# Interface variants of a minibinder against a bacterial methyltransferase

A lysine projecting from a helix marked the site on the target, a bacterial methyltransferase. It offered the 81-residue minibinder both a positive charge to pair with and a long hydrocarbon stem to lie against.

Target sequence: MTNDTMTETWVAVGPAGAVGSIHREPGGFRVELYGHRASRGGLYPSLETAKGAVHKALGPLASRPEFHAH

Starting binder sequence: SSKELERRSLEMLLEFLSDFSEKADEVRKKYENGEISPSQGLAQIHKVSEMTPEMMADMVSDQLLVEKSILAEIFKRAAAQ

The two are predicted to dock like this:
Amino acid sequence: MTNDTMTETWVAVGPAGAVGSIHREPGGFRVELYGHRASRGGLYPSLETAKGAVHKALGPLASRPEFHAH
Amino acid sequence: SSKELERRSLEMLLEFLSDFSEKADEVRKKYENGEISPSQGLAQIHKVSEMTPEMMADMVSDQLLVEKSILAEIFKRAAAQ
Repeated sequence: MTNDTMTETWVAVGPAGAVGSIHREPGGFRVELYGHRASRGGLYPSLETAKGAVHKALGPLASRPEFHAH
Repeated sequence: SSKELERRSLEMLLEFLSDFSEKADEVRKKYENGEISPSQGLAQIHKVSEMTPEMMADMVSDQLLVEKSILAEIFKRAAAQ
């Protein structure tokens, strides 16, 4: 597993596979979502809030996604 | 009512943030133990998450079916107390 202080990208994984990604940028953490949720991305002030935004996009009843550094 | 919107908003924000943020999980525990009100919880989430009231509103507006501007104003007032 890579060091989070140097990591630029995380892949979000749900029960059926990858659902999106988070990218470190100068202004924060950009969330990209795959498929029909693509319009629900955005820029968040921290990795934690970006992860929450991914969970929100899946819906409150969805299992929480896992996040894997690349 | 606005108090009900505060409660529903806080519970939803905690649902999305608590698994990923120790500080948000601490707010969740205080709220669930009855130590803080929904308004106090919203103020604490605003502080620890560093999200703007508008970002917080965006996170919950779809599920609450309330305009983001109305929620953002509620969150601004909670943060100012």

All structures and effects on binding were computed, and none has been tested by experiment.

In the starting model, this lysine, K56, met F16 from binder helix 1 and D58, M59 and D62 from binder helix 4. Helix 1 also reached target R64, while binder loops lay beside target P45 and E48. Each trial made one or more swaps in the incumbent, the best binder up to that point, and was judged against it.

## Helix 1 and the loop contacts

Trial 1 made the swaps F20Y/S21H/E50Y. Binder F20 had rested among target K51, G52, R64, P65 and F67, with S21 against target E48 and E50 against target P45. The predicted effect was neutral, and the incumbent stayed. Y20 gained a hydrogen bond to target H55 but left P65, both loop positions kept their partners, and binder F16 lost touch with target G52. Gains and losses may have cancelled.

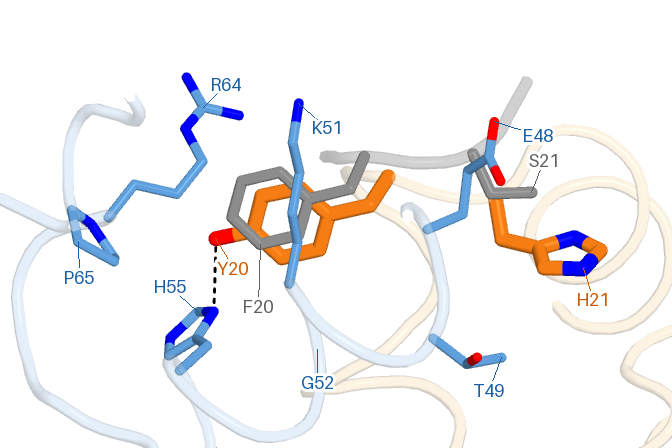
F20Y/S21H near target E48, H55 and R64, with old side chains in gray, new ones in orange and target residues in blue. Throughout, dashed lines are the polar contacts of just the one model drawn; the description keeps to bonds found in a majority of the models.

Trial 2 introduced F16I/D19A/E50W. F16 had covered target G52, H55, K56 and P60, D19 had formed a salt bridge with target R64, and E50 had touched target P45. The variant was a far poorer predicted binder. It could not be placed reliably on the target; losing the ring or the charge pair could have contributed, but this trial did not separate the swaps.

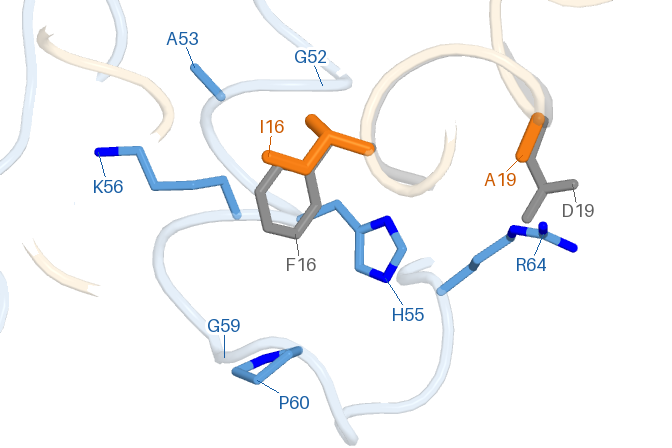
F16I/D19A with target G52, H55, K56, P60 and R64.

## Contacts along the target helix

Trial 3 tested D58E, at an aspartate joined to target K56 by a backbone hydrogen bond. The modelled interface deteriorated, and the binding geometry became uncertain. Because the charge was conserved, the extra length of glutamate was the likelier cause.

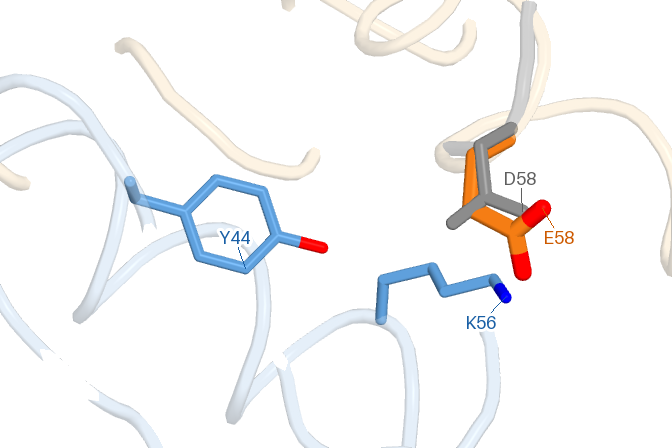
D58E with target Y44 and K56.

Trial 4 combined L17F/F20L/D62A. L17 had leaned on target T49, F20 had filled the space between target K51 and F67, and D62 had paired with the charge of target K56. The predicted effect was strongly negative. No dependable arrangement emerged, leaving crowding at 17, a missing ring at 20 and a lost salt bridge all as possible causes.

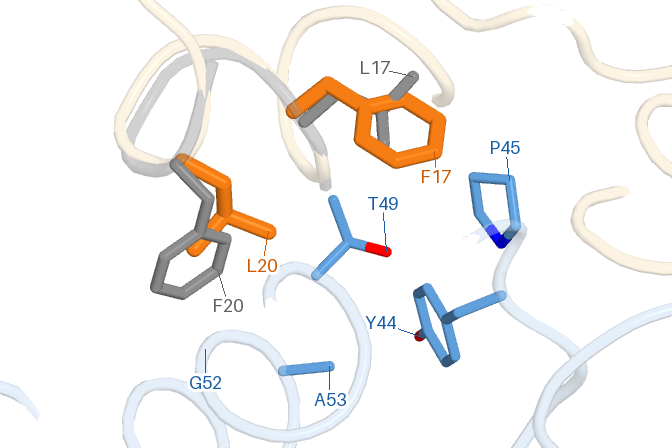
L17F/F20L in superposed binders, with target Y44, P45, T49 and A53.

Trial 5 made the single swap D62I, at the same salt bridge to target K56. The modelled interface deteriorated sharply, and its contacts could not be assigned. Isoleucine cannot pair with lysine, so the design may have relied on that charge, although a branched hydrophobic side chain could also have been unwelcome in itself.

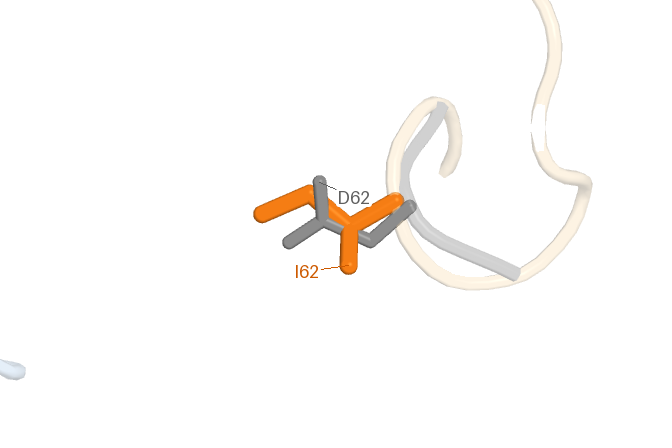
D62I in superposed binders.

Trial 6 applied L17E to the leucine lying against target T49. This gave a much poorer predicted binder with no trustworthy placement. A carboxylate is costly to shield from water, and repulsion from neighbouring target E48 may have added to the penalty.

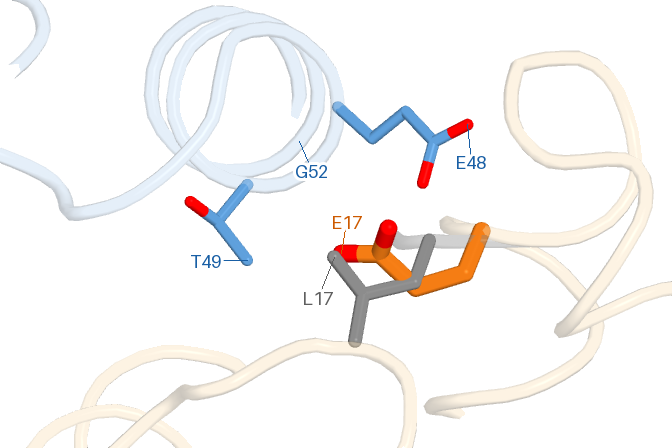
L17E with target E48, T49 and G52.

Trial 7 examined F16Y, at the ring spanning target G52, H55, K56 and P60. Predicted binding was essentially unchanged, and the swap was not kept. Y16 held all those partners except P60, while binder M59 shifted from target A53 and K56 to G52. Keeping the aromatic ring probably preserved most of the fit.

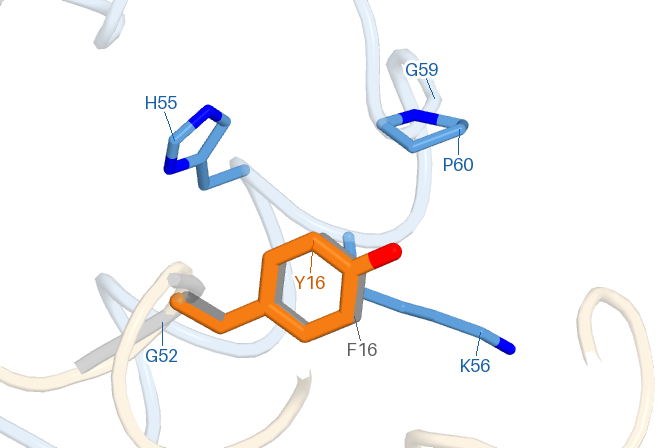
F16Y with target G52, H55, K56 and P60.

Trial 8 brought together L17M/F20G/E50D. The original residues had touched target T49, the patch around K51 and F67, and P45, respectively. The predicted effect was heavily negative, and the model left the binder's position in doubt. Glycine removes the side chain and tends to loosen helices, which made F20G a plausible but unproven cause.

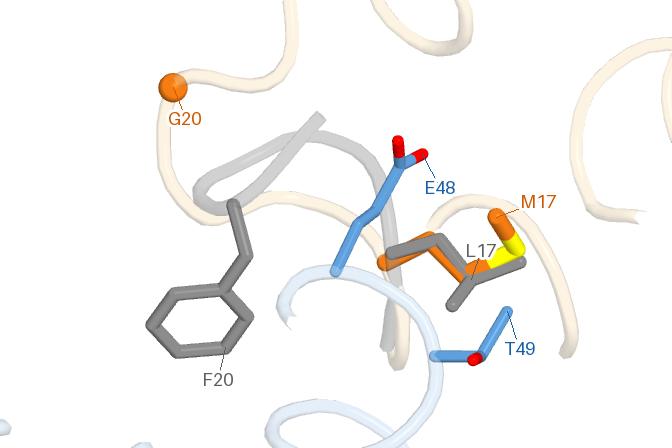
L17M/F20G in superposed binders, with target E48 and T49.

Trial 9 altered helix 1 with F16Y/L17K/F20W. These positions had lined the target helix from T49 to K56, with F20 extending to target F67. The modelled interface deteriorated greatly and yielded no reliable contacts. Since F16Y alone had been tolerated, suspicion fell on the charge at 17 or the larger ring at 20.

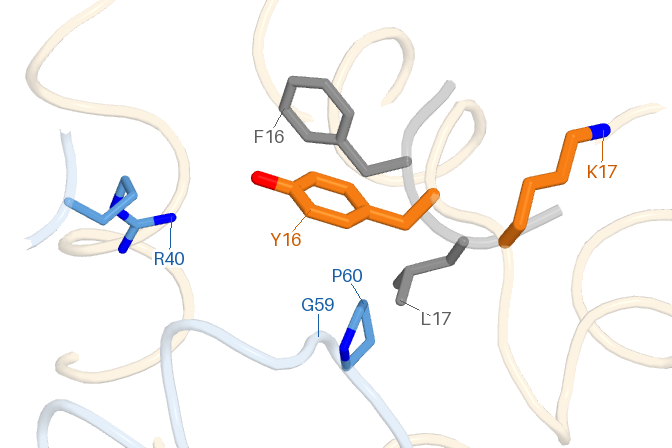
F16Y/L17K in superposed binders, with target R40, G59 and P60.

## The target helix and its flanking loops

Trial 10 comprised D19Q/M51H/M59Y. D19 had been paired with target R64, M51 had lain across target P45 and T49, and M59 across target A53 and K56. The result was a far poorer predicted binder whose orientation was unresolved. Rigid rings may have fitted badly where flexible methionines had been, though the lost charge could also have mattered.

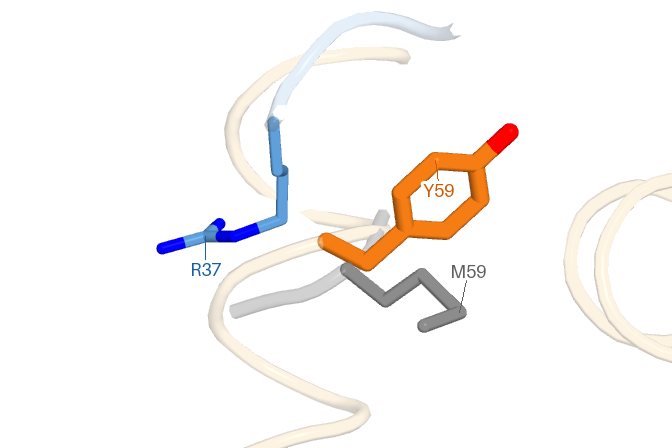
M59Y in superposed binders, with target R37.

Trial 11 made the swaps D19E/M55I/D58E. The aspartates had engaged target R64 and K56, whereas M55 had only grazed target L43 and P45. The predicted effect was strongly negative, with no well-defined complex. The decline exceeded that of D58E alone, suggesting a further cost from one or both of the other swaps.

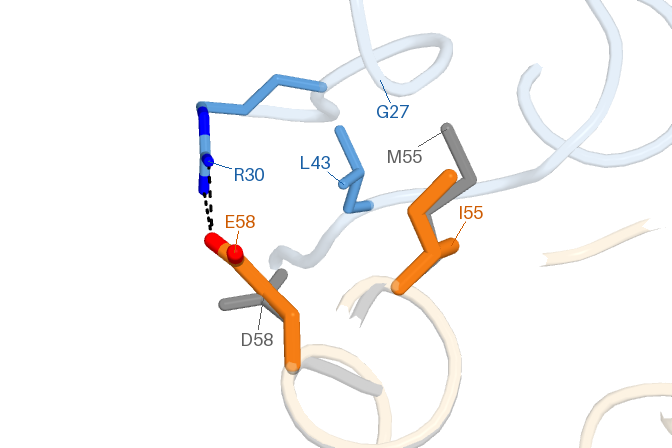
M55I/D58E in superposed binders, with target G27, R30 and L43.

Trial 12 took F16I by itself, at the contact with target G52, H55, K56 and P60. The modelled interface deteriorated severely, and the binder had no convincing position. Together with the tolerance of tyrosine, this suggested that a flat ring could cover the surface left open by target G52, whereas shorter, branched isoleucine could not. This swap could have sufficed to explain trial 2.

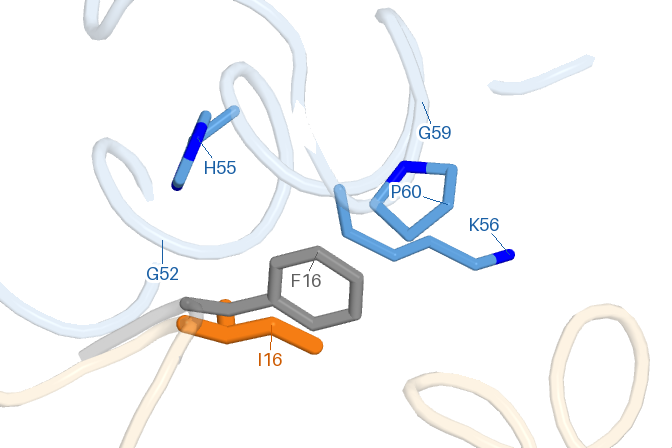
F16I with target G52, H55, K56 and P60.

Trial 13 tested M55W, where methionine had brushed target L43 and P45. The variant was a much poorer predicted binder. Its contacts were too uncertain to explain why, but light contact need not mean that there is room for a bulky indole.

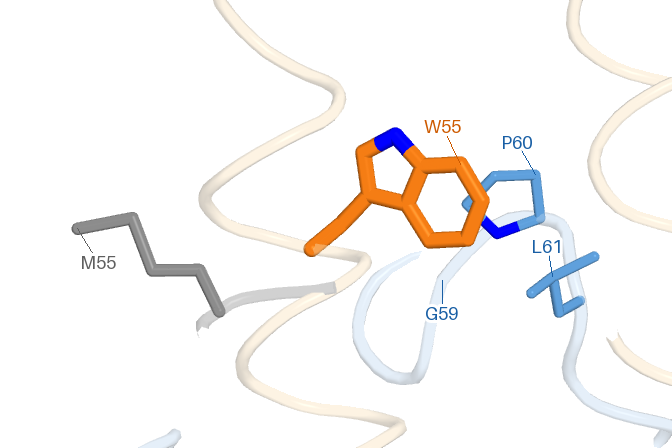
M55W in superposed binders, with target G59, P60 and L61.

Trial 14 placed D58N at the backbone hydrogen bond to target K56. The modelled interface held level, so the starting design remained the incumbent. N58 made the same bond. Set beside D58E, this implied that side-chain length mattered more here than charge.

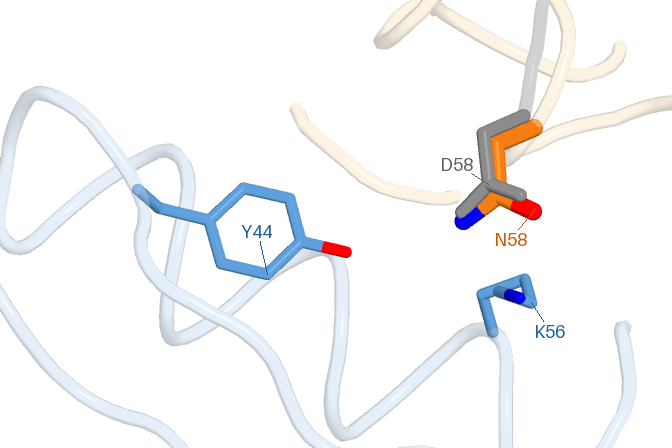
D58N with target Y44 and K56.

## The target loop around P60 and R64

Trial 15 introduced Q63Y, at a helix 4 glutamine that had rested on target P60. The variant was a far better predicted binder and became the incumbent. Y63 lay against target K56, G59 and P60 and formed a hydrogen bond to the K56 backbone. Tyrosine probably suited the end of the target helix because its ring could cover the glycine and proline while its hydroxyl could reach exposed backbone.

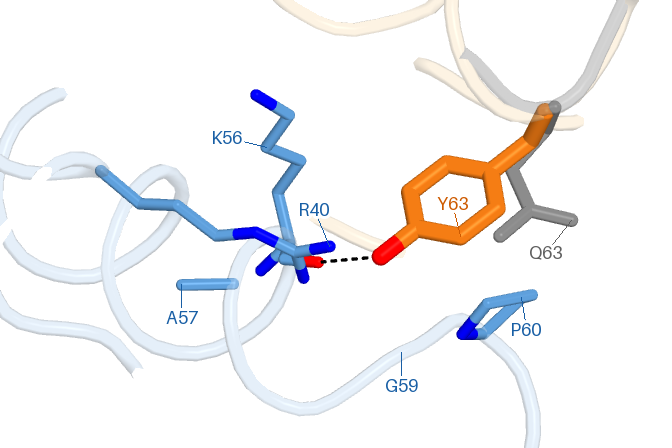
Q63Y with target K56, A57, G59 and P60.

Trial 16 added E15V/D19Y/F20Y to the Q63Y incumbent. E15 had skimmed target H55 and P60, D19 now touched target R64 without a salt bridge, and F20 still met target K51, G52, R64, P65 and F67. The modelled interface improved, and all three swaps were kept. V15 settled on target P60 and Y19 against target R64. Y20 retained target K51, G52 and F67 and hydrogen-bonded to the P65 backbone, while binder M55 gained contact with target Y44. Nonpolar cover for the proline, a ring beside the arginine and the new bond could each have helped. None was tested alone, and F20Y had also been part of the neutral trial 1.

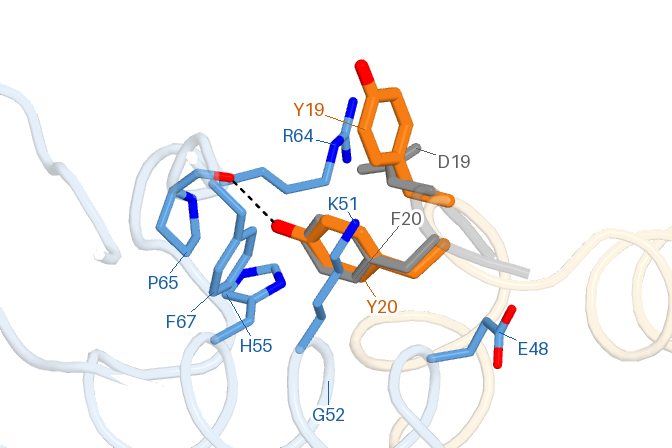
D19Y/F20Y with target K51, G52, R64, P65 and F67.

## The interface as a whole

The best design carried E15V/D19Y/F20Y/Q63Y. It was a far better predicted binder than the start, and its interface was modelled with confidence.

Final binder sequence: SSKELERRSLEMLLVFLSYYSEKADEVRKKYENGEISPSQGLAQIHKVSEMTPEMMADMVSDYLLVEKSILAEIFKRAAAQ

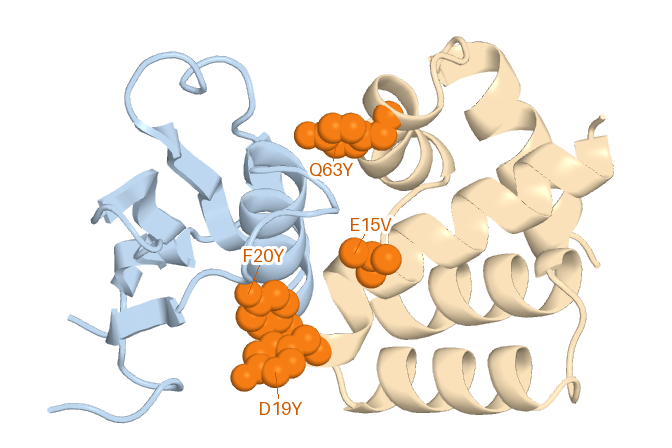
The whole final complex, with the target in pale blue, the binder in pale orange and side chains that differ from the start as orange spheres.

The predictions favored aromatic cover over the target helix and the loop after it. The clearest cases were tyrosine at binder position 63, against target K56, G59 and P60, and phenylalanine or tyrosine at 16, over target G52 and H55. Binder V15, Y19 and Y20 were favored as a set, facing target P60, R64 and the patch around F67. Position 58 accepted a short polar side chain, aspartate or asparagine. Leucine at 17 and methionines at 51, 55 and 59 supplied the surrounding nonpolar contact, although 51 and 59 were never varied singly.

The predictions disfavored isoleucine at 16, glutamate at 17 or 58, and tryptophan at 55. Leucine, glycine and tryptophan at 20 and lysine at 17 appeared only in unfavorable combinations. Aspartate was also the safer choice at 62: replacing it in the starting design accompanied large predicted losses, even though its salt bridge to target K56 was absent from the final model, where binder D58 paired with that lysine.